The target is a 4Fe-4S ferredoxin-type domain-containing protein from Candidatus Methanomassiliicoccus intestinalis.

Target sequence: MVKVEIDLEGCIQCGRCYDEACSDIFIQTDDGTSNISEKYRTSGPEAGEVPENMFDCAAKAAEECPVDVISIQK

Starting minibinder: SMAGLAKLPKKARKKAIRRHYRKEYLKRNAKIFRKLARKYPGVPAAGQPYNPKNMAKLPPAVRREIRAELDPVEQEIKQKHEQAIKNL

Here is the predicted structure of the unmutated complex.
């Protein structure tokens, strides 16, 4: 499993993670803030675990984030 | 303020830098939307962040103009944020 986390307070609500990079993991909220999909959440909307075959999708989202709110740990 | 960052653990310094550039982005986003709302009746008033679902309701030419205004700001923020992280 791959751990994925979002610094929700730092999110600029640009949508790159859920519209372009990785809609399987990241979902849009009403104000545009990114959350982890409910399917994968561990402790809340900011933290999840995903199958290893989703690593590249998560890594793309982390790379594209202008302020690096997405962190990934294998 | 950026001036006090040297006193914090590295993880807290990175969060402070994110918060700083988030604030700058939101100010510039609001300015762009204020300008475009005067030009196009359907564009949300200043202070609304970009939201792809809301943008889908606008005519395509208006959406293209909004993206054209926002993309360089997002890229500039990314570059400034990356440079600030390197300087930690």
């Amino acid at each position: 499993m791959v751990k994925v986390e979002i610094d929700l307070e730092g999110c600029i609500q640009c949508g790159r993670c859920y519209d372009e990079a990785c809609s399987d993991i990241f979902i849009q909220t009403d104000d545009g803030t990114s959350n982890i999909s409910e399917k994968y959440r561990t402790s809340g909307p900011e933290a999840g675990e995903v199958p290893e075959n989703m690593f590249d999708c998560a890594a793309k989202a982390a790379e594209e984030c202008p302020v690096d709110v997405i962190s990934i740990q294998k | 303020s950026m001036a006090g960052l040297a006193k914090l653990p590295k993880k807290a310094r990175k969060k402070a830098i994110r918060r700083h550039y988030r604030k700058e982005y939101l100010k510039r986003n609001a300015k762009i939307f204020r300008k475009l709302a005067r030009k196009y009746p359907g564009v949300p008033a200043a202070g609304q962040p970009y939201n792809p679902k809301n943008m889908a309701k606008l005519p395509p030419a208006v959406r293209r103009e909004i993206r054209a205004e926002l993309d360089p700001v997002e890229q500039e923020i990314k570059q400034k944020h990356e440079q600030a992280i390197k300087n930690l």

All structures and binding changes here are computed predictions, not measurements.

## Mutant 1

The binder gets lysine in place of Arg19, serine in place of Lys53 and methionine in place of Glu74. Arg19, in helix 1, salt-bridges target Asp7 and Glu9; Lys53, in helix 2, touches target Gln28; Glu74, in helix 3, pairs with target Arg16.

Predicted binding verdict: much worse than the starting baseline. No reliable pose emerges, possibly because methionine cannot balance the arginine's charge.

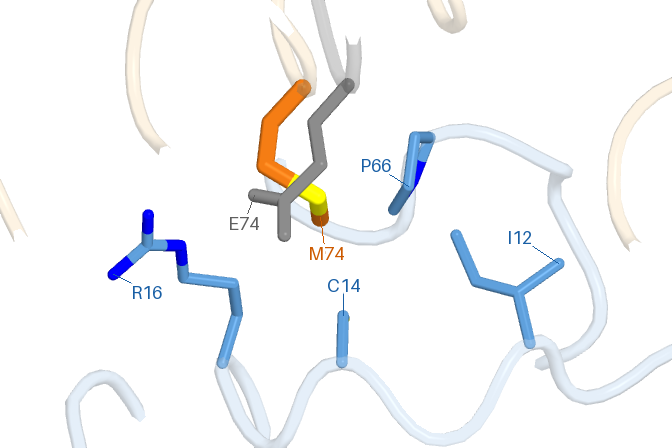
Methionine in place of Glu74 near target Arg16 and Pro66, with the old side chain gray, the new orange and target residues blue. Here and below, any dashes link polar atoms that lie close in one sampled model; the discussion ignores those that don't recur across predictions.

## Mutant 2

This one has glutamine in place of both Asn51 and Lys53, aspartate in place of Glu74 and methionine in place of Lys78. The first two contact target Gln28, Glu74 pairs with target Arg16, and Lys78 hydrogen-bonds to target Glu63's backbone while lying against Pro66.

The combination is predicted to reduce affinity sharply, and its placement is uncertain. Aspartate may be too short, and methionine cannot donate lysine's hydrogen bond.

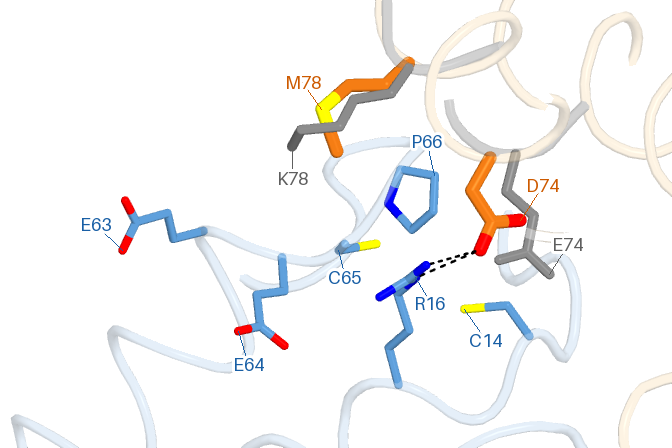
Methionine at 78 and aspartate at 74, with target Arg16, Glu63 and Pro66.

## Mutant 3

Next come phenylalanine in place of Tyr21, leucine in place of both Tyr25 and Asp71, and arginine in place of Glu74. The tyrosines respectively graze target Val67 and cover Ile12; both acids pair with target Arg16.

In silico, affinity falls far below the baseline, with no dependable docking. Facing target Arg16 with another arginine instead of two acids probably creates repulsion.

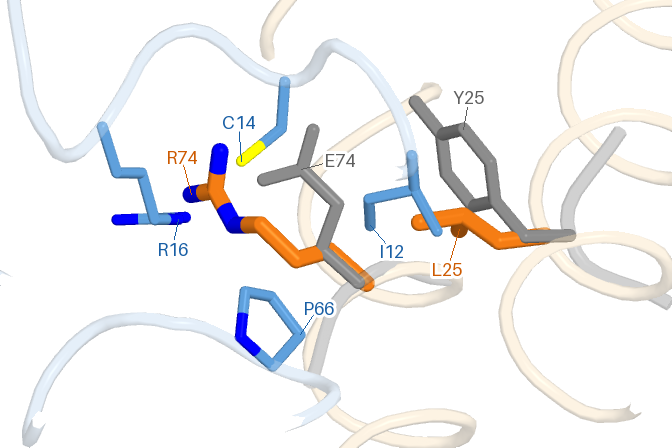
Arginine at 74 and leucine at 25, overlaid on the earlier pose near target Ile12 and Arg16.

## Mutant 4

Here we have tyrosine in place of Arg18, tryptophan in place of Lys78 and methionine in place of His81. Arg18 salt-bridges target Asp7, and all three hydrogen-bond to target backbone among Glu63, Val67 and Asp68.

With these substitutions, binding would probably be severely compromised. The model finds no convincing complex; two bulky rings may fit this patch poorly.

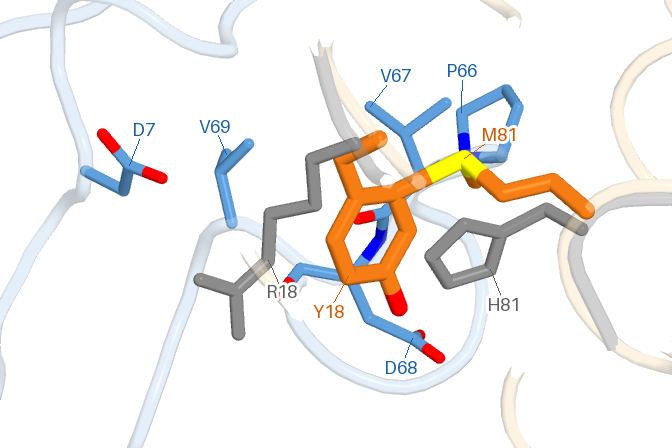
Tyrosine at 18 and methionine at 81, overlaid on the earlier pose beside target Asp7, Val67 and Asp68.

## Mutant 5

The substitutions are tyrosine in place of Arg19, glutamate in place of Arg22 and methionine in place of Glu74. Arg19 and Glu74 make the salt bridges already described, while Arg22 lies along target Gly10 to Ile12, hydrogen-bonding to Cys11's backbone.

When modeled, the complex is strongly destabilized and has no clear geometry. Stripping positive charge from helix 1 plausibly suits this acidic target badly.

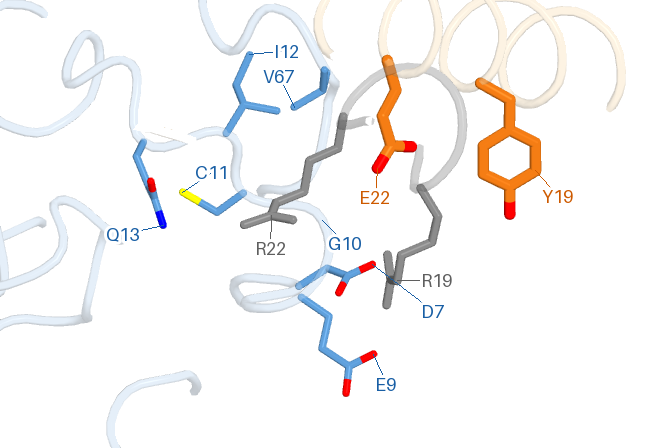
Glutamate at 22 and tyrosine at 19, near target Asp7, Glu9 and Cys11.

## Mutant 6

Now take lysine in place of Arg22, on the target's Cys11 loop, and alanine in place of Pro52, which rests against target Tyr18, Asp19 and Gln28.

In summary, a predicted improvement, and the new baseline. Lys22 hydrogen-bonds to the backbones of target Glu9 and Cys11. Ala52 still touches target Tyr18 and, having the backbone NH that proline lacks, can hydrogen-bond to Gln28. Either could outweigh the lost links from binder Arg19 and Asn51 to target Asp7 and Gln28.

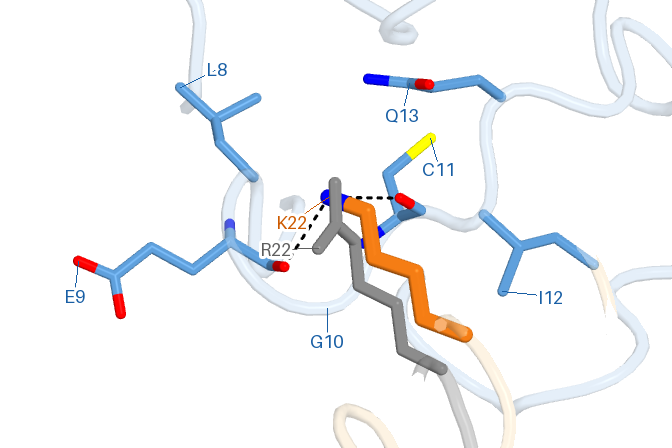
Lysine in place of Arg22 beside target Glu9, Cys11 and Ile12.

## Mutant 7

This tries arginine in place of both Lys22 and Lys78, and lysine in place of Asp71. The outgoing lysines bond to target backbone, and Asp71 pairs with target Arg16.

Predicted binding verdict: about steady, so the baseline stays. Arg22 recovers its original contacts, Arg78 also reaches target Glu64's backbone, and Lys71 finds no lasting partner. The Asp71 salt bridge looks dispensable here, unless gains mask its loss.

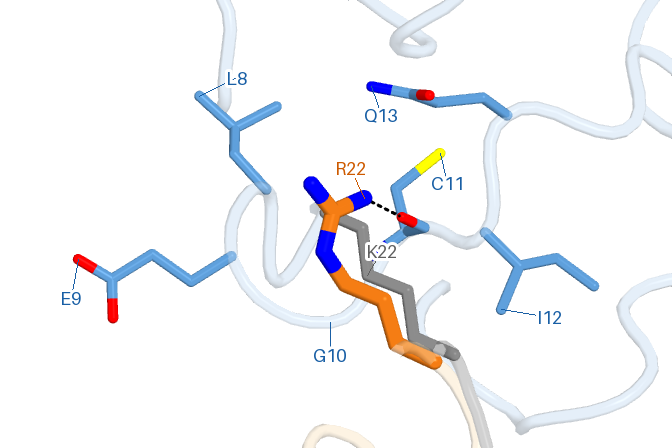
Arginine in place of Lys22 along target Gly10, Cys11 and Ile12.

## Mutant 8

The binder takes histidine in place of Arg18 and phenylalanine in place of both Tyr21 and His81. Arg18 pairs with target Asp7 and, like His81, contacts the Val67 loop, which Tyr21 only brushes.

This change is predicted to enhance affinity and becomes the baseline. His18 sits against target Gly10 and Val67, Phe81 covers Val67 and Asp68, and Phe21 remains peripheral. Binder Arg67 gains a salt bridge to target Asp19, while Lys22 loses its backbone bonds. Better nonpolar packing around the valine may be responsible.

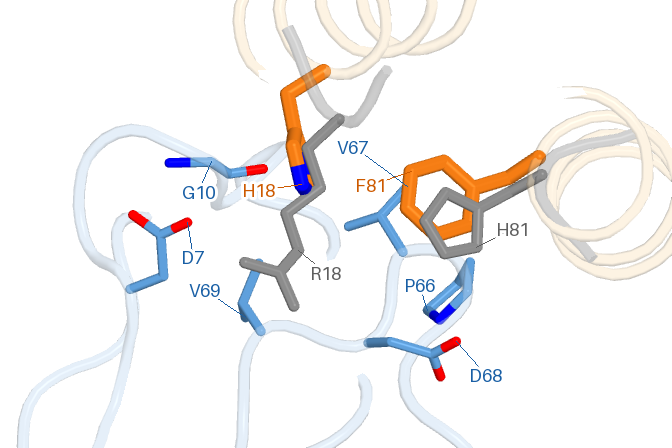
Histidine at 18 and phenylalanine at 81, around target Gly10, Val67 and Asp68.

## Mutant 9

Consider histidine in place of Lys22, proline in place of Tyr25 and methionine in place of Phe81. The originals cover target Ile12 and Gln13, Ile12 and Cys14, and Val67 and Asp68, respectively.

Computed affinity drops steeply from the baseline, without a trustworthy pose. Proline within helix 1 is a natural suspect, since it interrupts helical hydrogen bonding.

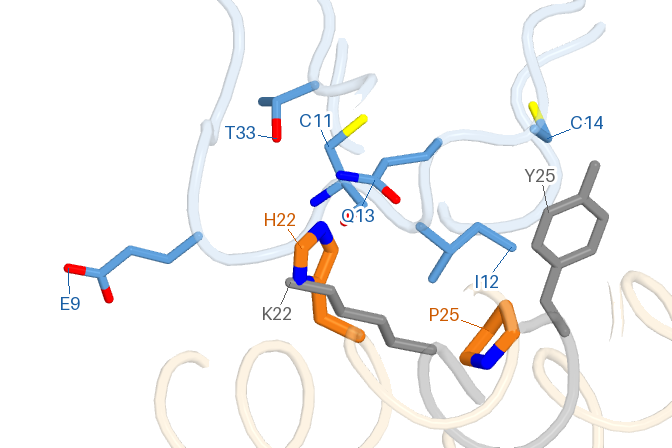
Histidine at 22 and proline at 25, near target Ile12, Gln13 and Cys14.

## Mutant 10

Here it is phenylalanine in place of Tyr25, glutamate in place of Leu26 and tryptophan in place of Arg63. Tyr25 covers target Ile12 and Cys14, Leu26 skims Ile12 and Gln13, and Arg63 has no regular partner.

Binding would probably be compromised. Phe25 keeps the packing and the other two contribute little, but binder Tyr50 and Ala52 lose contacts with target Cys14, Asp19 and Tyr18. The cost may be indirect.

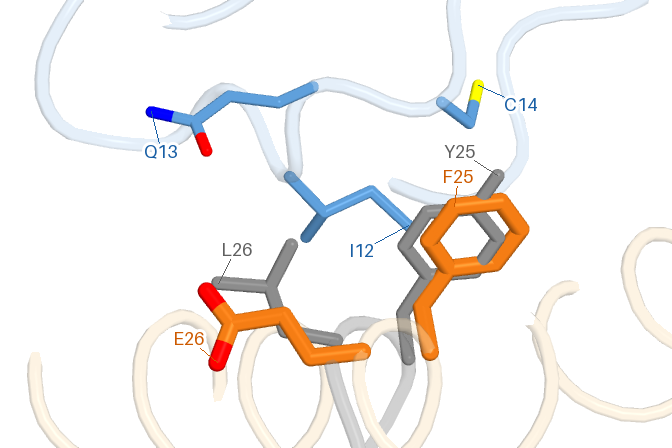
Phenylalanine at 25 and glutamate at 26, beside target Ile12, Gln13 and Cys14.

## Mutant 11

This has glycine in place of both Lys27 and Ala37, arginine in place of Lys78 and glutamine in place of Leu88. Only Lys78 consistently touches the target, at Glu63 and Pro66.

The modeled complex is stabilized, and all four carry into the baseline. Arg78 keeps lysine's contacts, binder Glu74 gains target Pro66, and binder Tyr50 leaves target Cys14. These small shifts don't explain the gain.

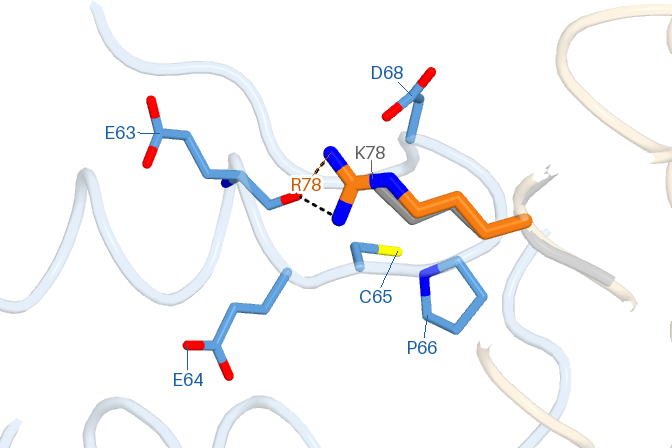
Arginine in place of Lys78 near target Glu63 and Pro66.

## Mutant 12

Next are asparagine in place of Lys22, phenylalanine in place of Tyr50, arginine in place of Ala52 and serine in place of Glu74. Lys22 lies on target Ile12, the loop residue Tyr50 hydrogen-bonds to target Asp19, Ala52 touches target Tyr18, and Glu74 pairs with target Arg16.

Overall, a large predicted setback with no settled pose. Losing both the tyrosine hydroxyl and the acid could remove important polar anchors.

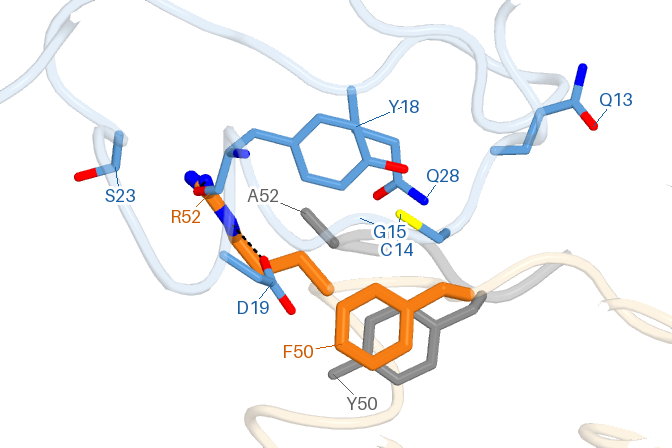
Phenylalanine at 50 and arginine at 52, near target Tyr18, Asp19 and Gln28.

## Mutant 13

The binder receives leucine in place of Lys15, arginine in place of Tyr50 and tryptophan in place of Arg78. These residues normally bond to target Glu9, Asp19 and Glu63, respectively.

Predicted binding verdict: far worse, with docking unresolved. Three separate patches change together, and their combined disruption may be the cause.

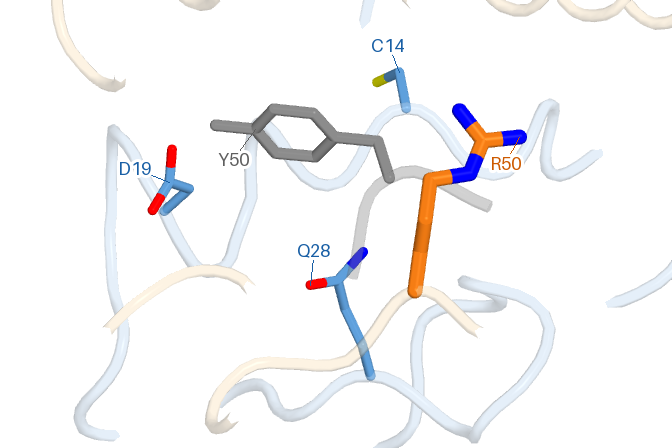
Arginine in place of Tyr50, overlaid on the earlier pose near target Cys14, Asp19 and Gln28.

## Mutant 14

This uses aspartate in place of Lys22, methionine in place of Leu26 and asparagine in place of Phe81. The first two border target Ile12 and Gln13; Phe81 covers target Val67 and Asp68.

The set is predicted to reduce affinity greatly, leaving no credible pose. Short polar side chains probably cover target Ile12 and Val67 poorly.

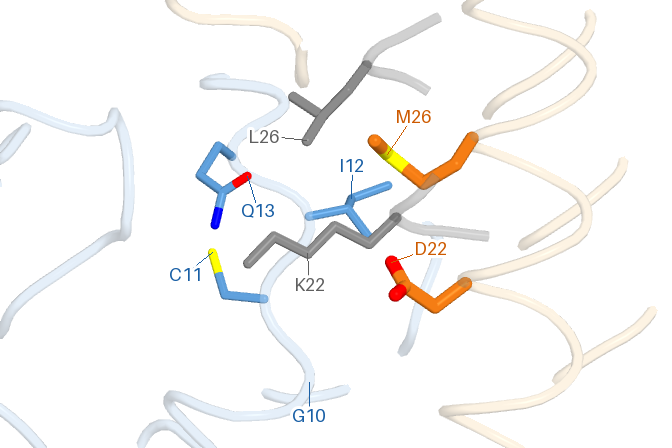
Aspartate at 22 and methionine at 26, by target Ile12 and Gln13.

## Mutant 15

Take lysine in place of Tyr50 and alanine in place of Arg67. Tyr50 hydrogen-bonds to target Asp19 and, through its backbone, Gln28. Arg67 salt-bridges target Asp19 and Glu20, despite sitting near Arg16.

In silico, affinity declines heavily. Neither replacement holds a target contact, and binder Asn51 loses its bond to target Asp30's backbone. Releasing target Asp19 from both partners is a likely reason.

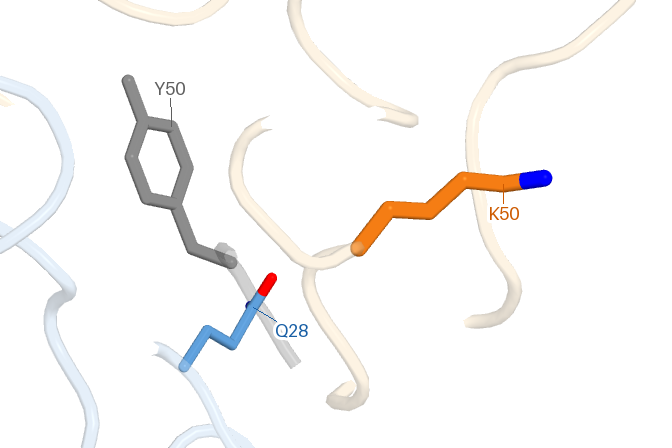
Lysine in place of Tyr50 near target Gln28, with the old binder overlaid on the new pose.

## Mutant 16

Here we have valine in place of Ile77, which only grazes target Ile12, Pro66 and Val67, and tyrosine in place of Arg78, which bonds to target Glu63's backbone.

Binding would probably suffer badly. Val77 remains marginal, while Tyr78 touches target Pro66 but loses the hydrogen bond. Binder Glu82 also ends up near the like-charged target Asp68. This suggests that position 78 needs a positive hydrogen-bond donor.

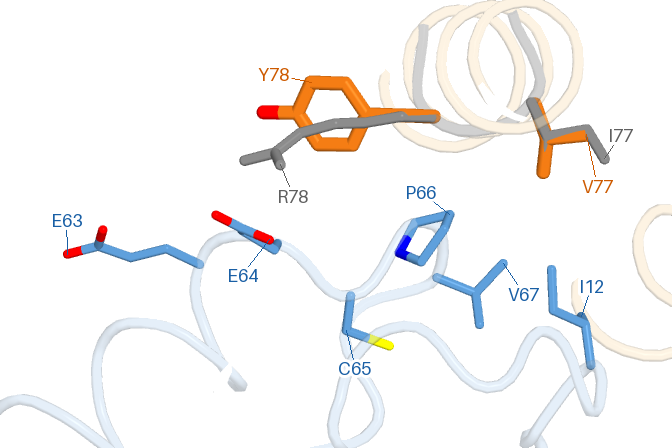
Tyrosine at 78 and valine at 77, with target Glu63, Pro66 and Val67.

## Mutant 17

This combines serine in place of Lys15, phenylalanine in place of Asp71, arginine in place of Glu74 and tyrosine in place of Phe81. Lys15 pairs with target Glu9, both acids with target Arg16, and Phe81 covers target Val67.

The modeled complex is greatly destabilized and cannot be placed reliably. As in mutant 3, target Arg16 loses both acids and probably meets a repelling charge.

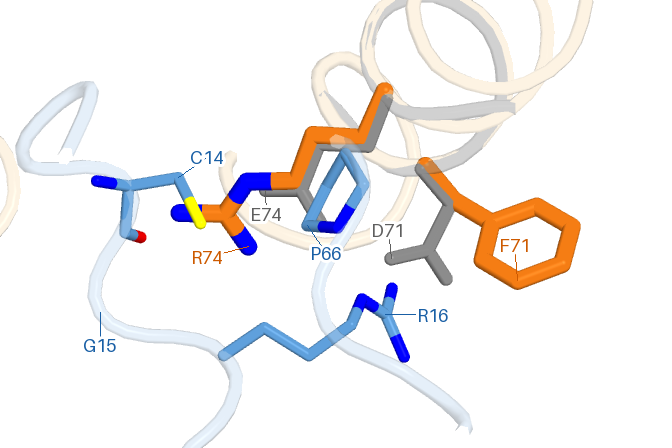
Arginine at 74 and phenylalanine at 71, overlaid on the earlier pose near target Arg16 and Pro66.

## What the predictions favor

The best design is mutant 11, which includes the substitutions of mutants 6 and 8. It is predicted to bind far better than the start, with a confidently modeled interface.

Final sequence: SMAGLAKLPKKARKKAIHRHFKKEYLGRNAKIFRKLGRKYPGVPAAGQPYNAKNMAKLPPAVRREIRAELDPVEQEIRQKFEQAIKNQ

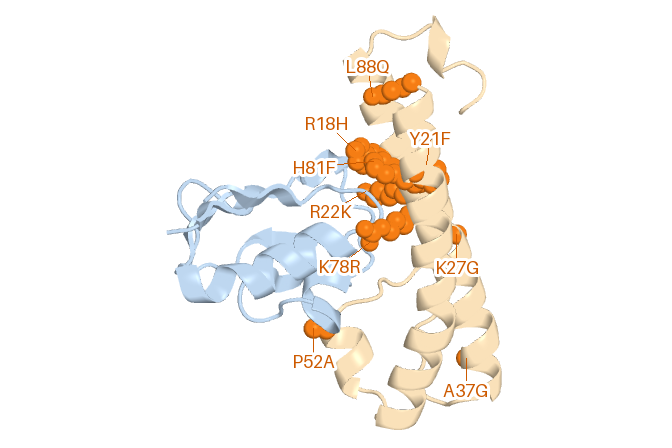
The final complex, with target pale blue, binder pale orange and side chains that differ from the start as orange spheres.

Because substitutions came in groups, each preference is an inference. In helix 1, the predictions favor Lys15 against target Glu9, histidine at 18 beside target Gly10 and Val67, a long positive side chain at 22, and Tyr25 over target Ile12 and Cys14. In the middle, they favor Tyr50 bonded to target Asp19 and a small residue with a free backbone NH at 52.

In helix 3, they favor Arg67 against target Asp19 and Glu20, Glu74 against target Arg16, arginine or lysine at 78 for target Glu63's backbone, and phenylalanine at 81 over target Val67. Asp71 appears more negotiable.

They disfavor acids at 22, proline at 25 and aromatic rings at 78. Above all, every mutant that replaces Tyr50 or Glu74 is predicted to bind far worse.